# Substitutions in a nanobody directed at a Ferroglobus B12-binding domain

The target is a cobalamin (B12)-binding domain protein from Ferroglobus. The site considered here spans several loops, a strand and neighbouring helices, including the C-terminal one.

Target sequence: MAEKKRRLRVLIAKTGLDGHDKAAKILALYLRNAGYEVLYTGLRRTIDEIVKTAIEEDVDVIGLSFYSGVHLPATQELMQKLKEANVEDIVVVVGGVIPKKDVKKLKEMGVAEVFPVGTRIDHVLDFFKKLEEEICHD

Starting nanobody (VHH): QVQLQESGGGLVQAGGSLRLSCAASGSLSSANSAGWYRQAPGKQREFVAISIGSFEKYAGSVKGRFTISRDNAKNTVYLQMNSLEPEDTAVYYCNVRYSRTYYWGQGTQVTVSA

Predicted complex (target, then binder):
């Protein structure tokens, strides 16, 4: 039997008081259907809880989903906590209601890609496909 | 399993340059990430630079001065350090991650004199 190739592990997370979870759940389903290993935190996790889960589950990617305008401070806190835990090799992406002016700010923090609302799902999936090809080897 | 060996450290005057190398005994193209950390005497180890596929991150204190690169054919990751300052003095460690396992080198000393 040929051994199965390693697949990306993706943690989809929501933090703060944001109660909008439909887009995050739909993304998780698309990623699972594409064959990735996907974990979804549920609503209202603290950044500490997200980091702990990411480390314990050995994820490759954290995807933060925002619909409440706290994307800059929450992402800054996430990046600082990953730095403090010496797991800066975890890739971070951000999606949701993200003003265009904030995309550059997020990338300057070390976010690999930003997917504002209206981004085509096939464009999002292309990012994950390329990342898997680059880091998941036999 | 995987052994990492840093080289290229030494004594350099402020404003100078050094190129660190880290040779891996395993395939570097199979790694999730390869990067550099440093530790000055009496301080905690701190992040310097990391390569994750085609994506690169740098600590703010070195951005614009240091460049990470790698040569997968030679299983070697490099750190080009330009415009060195005395505050860059530290032992520099190579780090490579394979899945859930982190491998560290023994370190190479960089000393930047005023």
């Amino acid at each position: 039997m040929a051994e199965k190739k390693r697949r990306l592990r993706v943690l989809i997370a929501k933090t703060g008081l944001d109660g909008h979870d439909k887009a995050a759940k739909i993304l998780a389903l698309y990623l699972r259907n594409a064959g990735y290993e996907v974990l979804y935190t549920g609503l209202r996790r603290t950044i500490d809880e997200i980091v702990k889960t990411a480390i314990e589950e050995d994820v490759d990617v954290i995807g933060l989903s925002f619909y409440s305008g706290v994307h800059l401070p929450a992402t800054q806190e996430l990046m600082q906590k990953l730095k403090e835990a010496n797991v800066e090799d975890i890739v971070v992406v951000v999606g949701g209601v993200i003003p265009k002016k904030d995309v550059k700010k997020l990338k300057e923090m070390g976010v690999a890609e930003v997917f504002p609302v209206g981004t085509r799902i096939d464009h999002v999936l292309d990012f994950f496909k390329k990342l898997e090809e680059e880091i998941c080897h036999d | 399993q995987v052994q990492l060996q840093e080289s290229g450290g030494g004594l350099v005057q402020a404003g100078g340059s050094l190129r660190l190398s880290c040779a891996a005994s395993g395939s570097l193209s199979s790694a999730n990430s390869a990067g550099w950390y440093r530790q000055a005497p009496g301080k905690q180890r701190e992040f310097v630079a990391i390569s994750i596929g085609s994506f690169e991150k740098y600590a703010g204190s070195v951005k614009g001065r240091f460049t990470i690169s790698r040569d997968n054919a030679k299983n070697t990751v490099y750190l080009q350090m330009n415009s060195l300052e005395p505050e860059d003095t530290a032992v520099y460690y190579c780090n490579v991650r394979y899945s859930r396992t982190y491998y560290w080198g023994q370190g190479t000393q960089v000393t930047v004199s005023a």

Residues are numbered sequentially along each chain, without an antibody numbering scheme. All structures and changes in binding come from computation, not experiment. Each round makes substitutions in the best binder so far, called the template.

## Round 1: S54Y

Binder S54, in CDR2, hydrogen-bonds to target E134 through both backbone and side chain. With S54Y, binding drops, per the model. No reliable placement emerges, but a bulky ring probably cannot reproduce serine's short-range bonding.

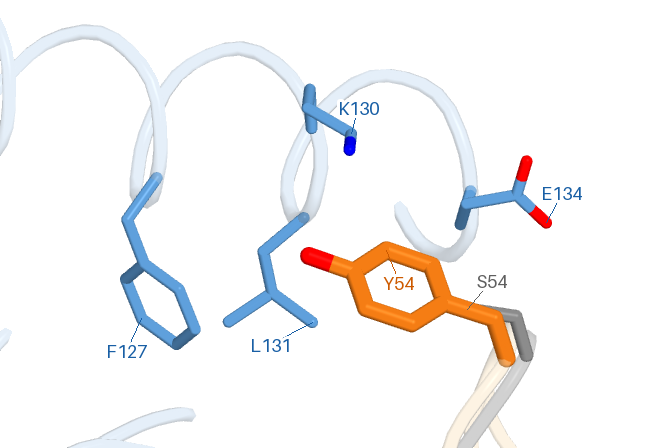
S54Y near target K130, L131 and E134, with the old side chain gray, the new one orange and target residues blue. Dashes in these pictures mark polar contacts in a single prediction; the text goes by what most predictions agree on, which may be fewer bonds.

## Round 2: G53V

Binder G53 only grazes target E134 and I135. The complex bearing G53V is likely much looser than the template's. Its geometry is uncertain; a branched side chain may crowd the helix or strain CDR2.

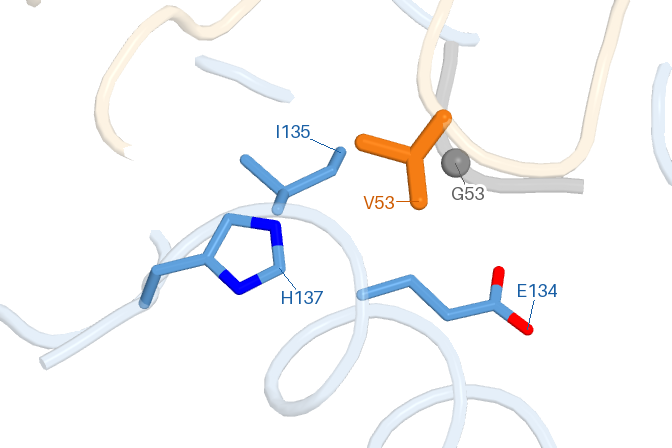
G53V near target E134, I135 and H137.

## Round 3: A31R/K57V

In CDR1, binder A31 brushes target I135, while K57 in CDR2 hydrogen-bonds to the backbone of target E88 and I90. Predicted binding worsens sharply with A31R/K57V, and no dependable complex is found. Valine lacks lysine's reach and amine, though added bulk at 31 could also be responsible.

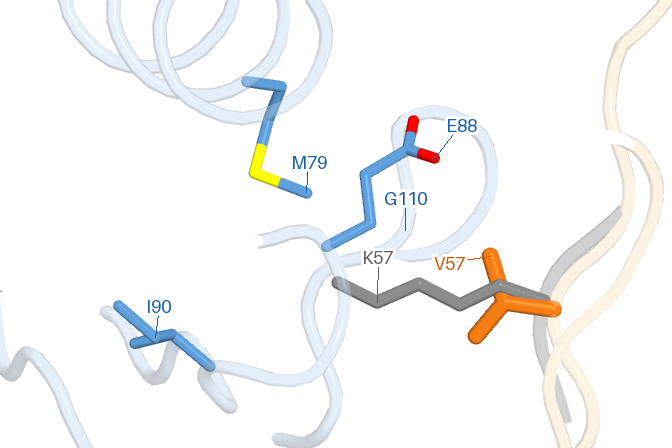
K57V, laid onto the earlier design's pose, near target M79, E88 and I90.

## Round 4: N32Y/I52V

Binder N32 lightly touches target R6, D60 and I135, and binder I52 rests against target D89 and V91. It would seem that N32Y/I52V leaves predicted affinity far higher, and the pair enters the template.

Y32 hydrogen-bonds to target D60 and lies against D60, D89 and I135, while V52 keeps isoleucine's contacts. Binder F55 gains contact with target G110 and V111, and binder R97 loses its salt bridge to target D58. Tyrosine plausibly suits this mixed polar and hydrophobic patch, although neither substitution is isolated.

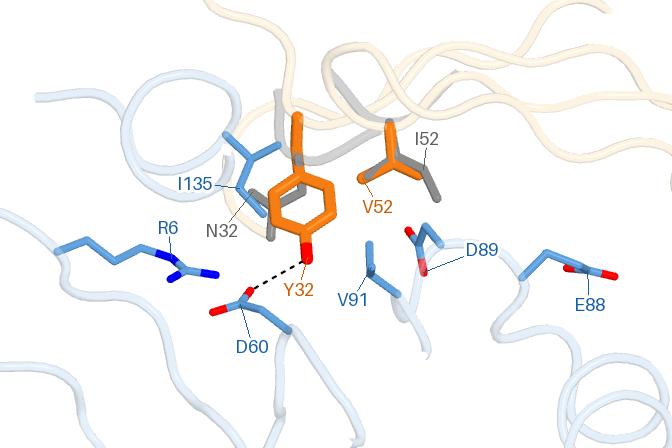
N32Y/I52V near target D60, D89, V91 and I135.

## Round 5: Y32F/G53T

Binder Y32 bonds to target D60, and binder G53 skims target E134 and I135. Modelled binding falls steeply with Y32F/G53T, leaving no trustworthy pose. Phenylalanine lacks the bonding hydroxyl, but threonine also puts a branch at 53, which could suffice given round 2.

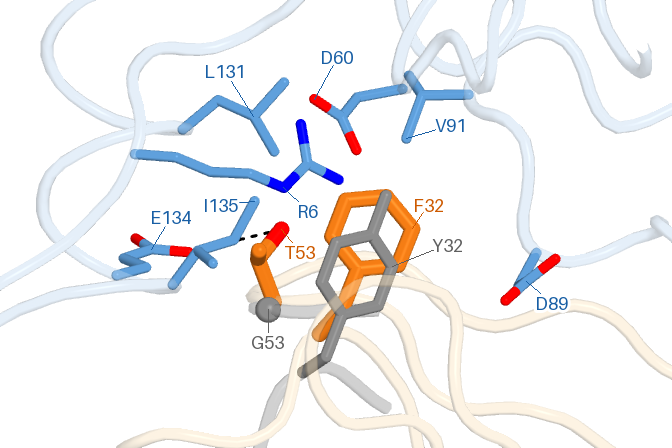
Y32F/G53T near target D60, E134 and I135.

## Round 6: S33H/I50R

Binder S33 just reaches target D89, and binder I50 lies against target E88 and D89. The S33H/I50R complex is expected to be much looser, and its arrangement is unresolved. Arginine might seem to suit these acids, but either larger side chain may lack room.

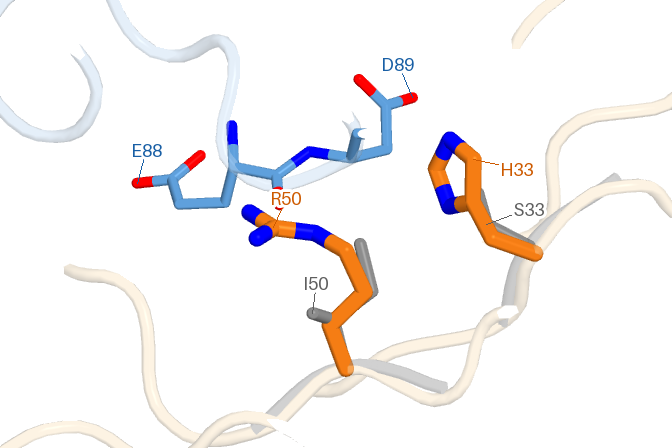
S33H/I50R, laid onto the earlier design's pose, near target E88 and D89.

## Round 7: K57Y/R97M

Binder K57 bonds to the backbone of target E88. In CDR3, R97 forms a salt bridge with target D89, close to the like-charged target R6. Computed binding worsens greatly with K57Y/R97M, and no convincing placement remains. Removing two positive groups from an acidic loop probably outweighs any relief of repulsion.

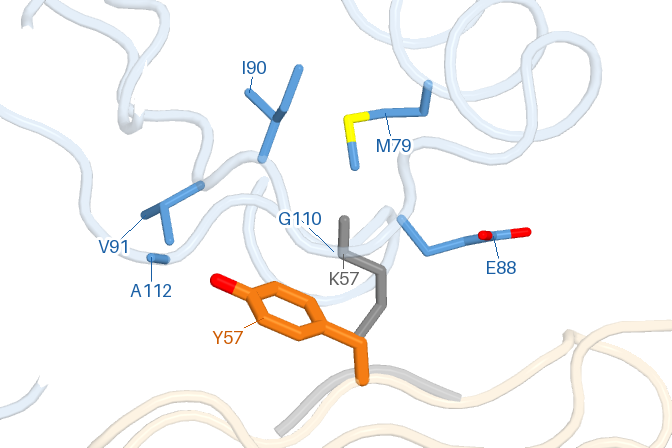
K57Y, laid onto the earlier design's pose, near target M79, E88 and I90.

## Round 8: F55V

Binder F55 covers target G110, V111 and A112. F55V appears to leave predicted affinity higher and is carried forward. Of those contacts V55 keeps only A112, while binder V52 now reaches target I135. The smaller side chain may let CDR2 settle more closely.

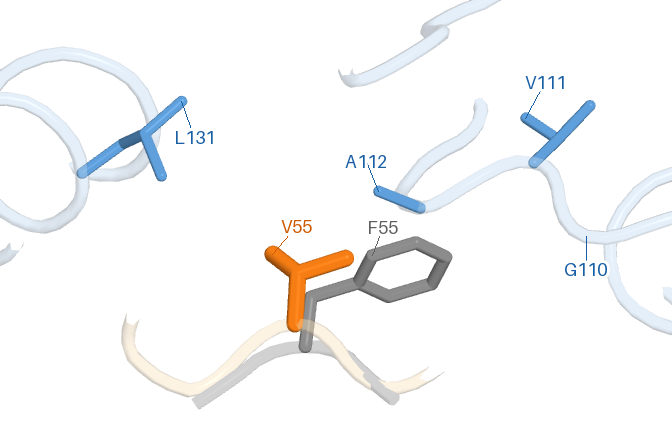
F55V near target G110, V111 and A112.

## Round 9: A31S/R100Y

Binder A31 grazes target E134 and H137. Binder R100 lies against target D58 in a salt bridge, near target R6. With A31S/R100Y, binding drops heavily in the model, and the pose is uncertain. Losing the salt bridge seems a likelier cause than the modest change at 31.

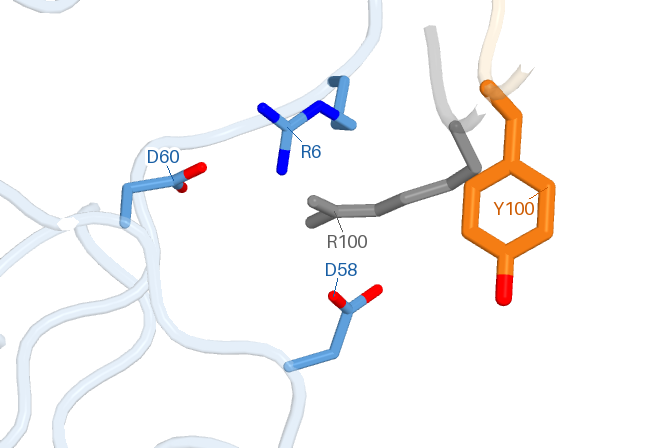
R100Y, laid onto the earlier design's pose, near target R6, D58 and D60.

## Round 10: Y32R/S99G

Binder Y32 bonds to target D60 and contacts D89 and I135, whereas binder S99 has no steady partner. The Y32R/S99G complex is likely about as tight as that of the template, which is retained.

R32 forms a salt bridge with target D60, bonds to the D89 backbone and keeps the I135 contact. G99 stays unengaged, and binder R97 regains its bridge to target D58. Arginine apparently can replace tyrosine, with its gains perhaps offset by repulsion from target R6.

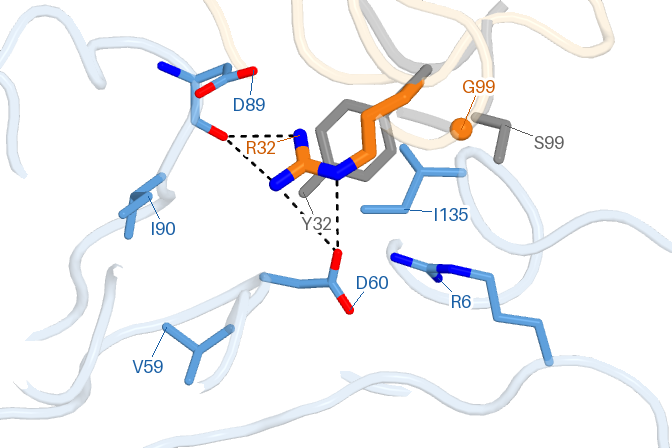
Y32R/S99G near target R6, D60, D89 and I135.

## Round 11: S29R/Y32S

Binder S29 brushes target H137, and binder Y32 spans target D60, D89 and I135. Predicted binding worsens markedly with S29R/Y32S. R29 makes a backbone hydrogen bond to target H137 and binder R97 bridges to target D58, but S32 holds only target I135. Serine is probably too short to reach D60; binder R100 also comes unfavourably near target R9.

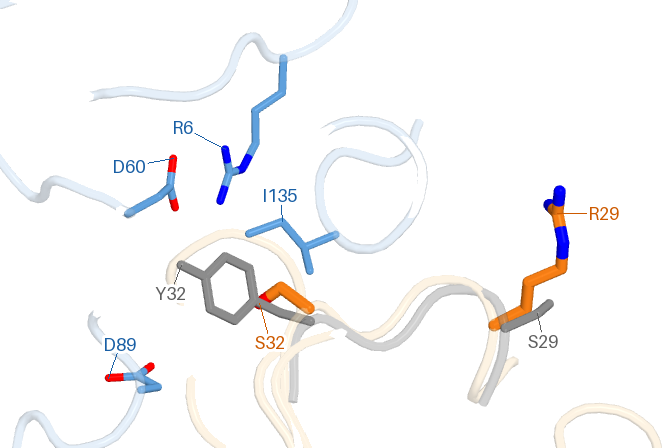
S29R/Y32S near target D60, D89 and I135.

## Round 12: S30R/A31S

Binder S30 and A31 both graze target H137, and A31 also grazes E134. It would seem that S30R/A31S raises predicted affinity, and both join the template. The contacts remain marginal and do not explain the gain. Tolerance of S31 here does point to R100Y as the liability in round 9.

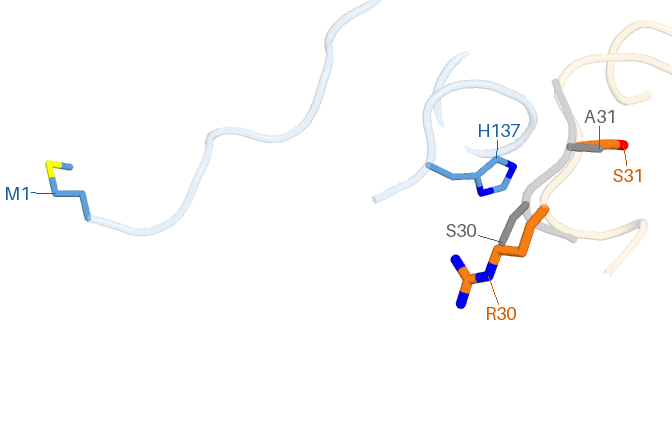
S30R/A31S near target M1 and H137.

## Round 13: Y32P

Binder Y32 hydrogen-bonds to target D60 and rests against D60 and I135. With Y32P, modelled binding drops sharply. P32 keeps only I135, and binder K57 loses contact with target M79, although binder S33 gains a bond to target D89. This single substitution supports the value of reaching D60, but proline may also reshape CDR1.

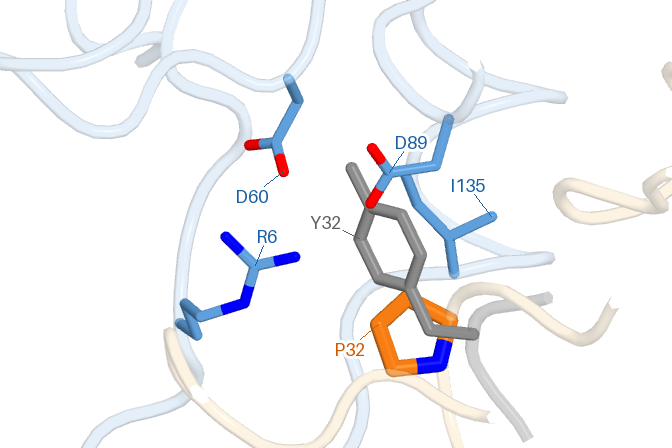
Y32P near target D60, D89 and I135.

## Round 14: S29V/I50L

Binder S29 now makes a backbone hydrogen bond to target H137, and binder I50 sits against target E88 and D89. The S29V/I50L complex is likely far looser, with no reliable geometry. Leucine's different branching may fit poorly, or valine may disturb CDR1.

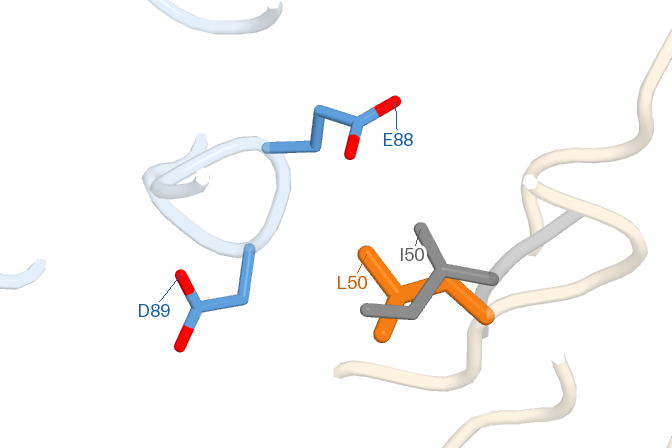
I50L near target E88 and D89.

## Round 15: R30N

Binder R30 makes only glancing contact with target H137. Computed binding worsens greatly with R30N, and the binder cannot be placed with confidence. So slight a contact does not explain this. Charge may contribute, but earlier templates manage with serine here.

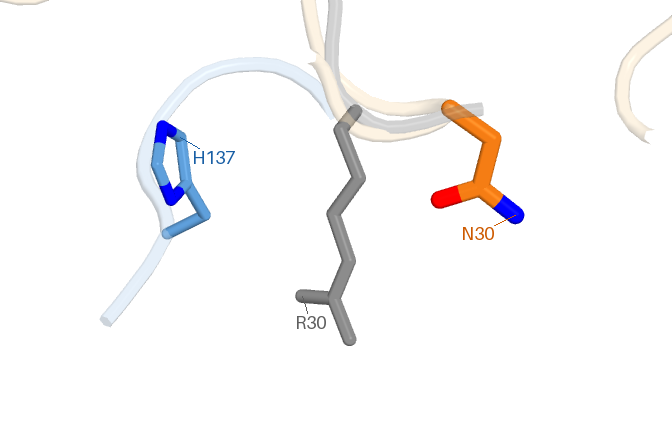
R30N near target H137.

## Round 16: V52I/S54Y

Binder V52 contacts target D89, V91 and I135, and binder S54 hydrogen-bonds to target E134. V52I/S54Y appears to leave predicted affinity lower. I52 loses I135, Y54 leans on E134 without bonding, and binder K57 loses target M79. The missing hydrogen bonds probably contribute, since S54Y alone also lowers predicted binding.

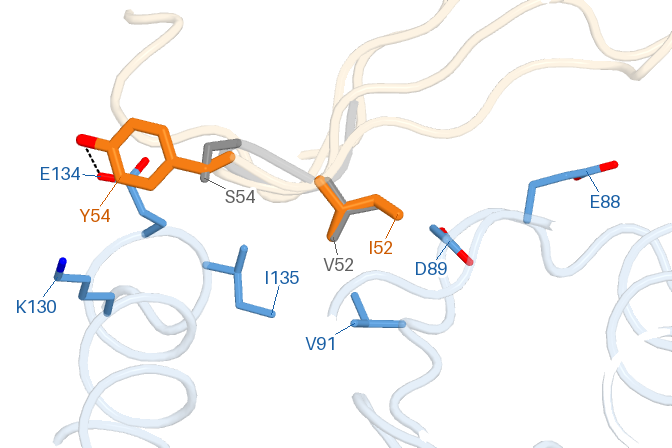
V52I/S54Y near target D89, V91, E134 and I135.

## The resulting design

The best design is the round 12 template, carrying S30R/A31S/N32Y/I52V/F55V. It is predicted to bind far better than the starting nanobody, with a confidently modelled interface.

Final sequence: QVQLQESGGGLVQAGGSLRLSCAASGSLSRSYSAGWYRQAPGKQREFVAISVGSVEKYAGSVKGRFTISRDNAKNTVYLQMNSLEPEDTAVYYCNVRYSRTYYWGQGTQVTVSA

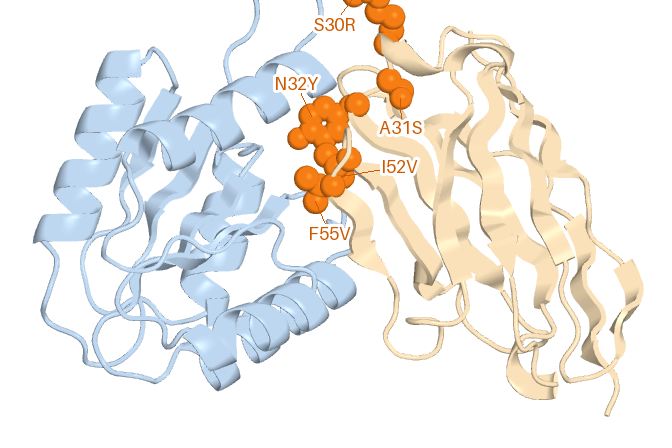
The final complex, with the target pale blue, the binder pale orange and side chains that differ from the start as orange spheres.

## What the target asks of a binder

The predictions favour a binder that engages the target's acidic loops and C-terminal helix together. Binder position 32 does best with a long hydrogen-bond donor, tyrosine or arginine, reaching target D60 while covering I135. Binder R97 and Y102 engage target D89, R100 pairs with target D58, and K57 bonds to the backbone of target E88 and I90. Framework residues add support, with Y37 and F47 at target E88 and K63 at target E108, though these are never varied.

In CDR2, the predictions favour compact residues: isoleucine at 50, valine at 52 and 55, glycine at 53, and serine at 54 to bond with target E134. In CDR1 they favour R30 with S31, for reasons the contacts leave unclear.

They disfavour branching at 53, tyrosine at 54, asparagine at 30, and residues at 32 too short to reach target D60. On the weaker evidence of paired substitutions, they also disfavour replacing I50 or removing the positive charges at 57, 97 and 100.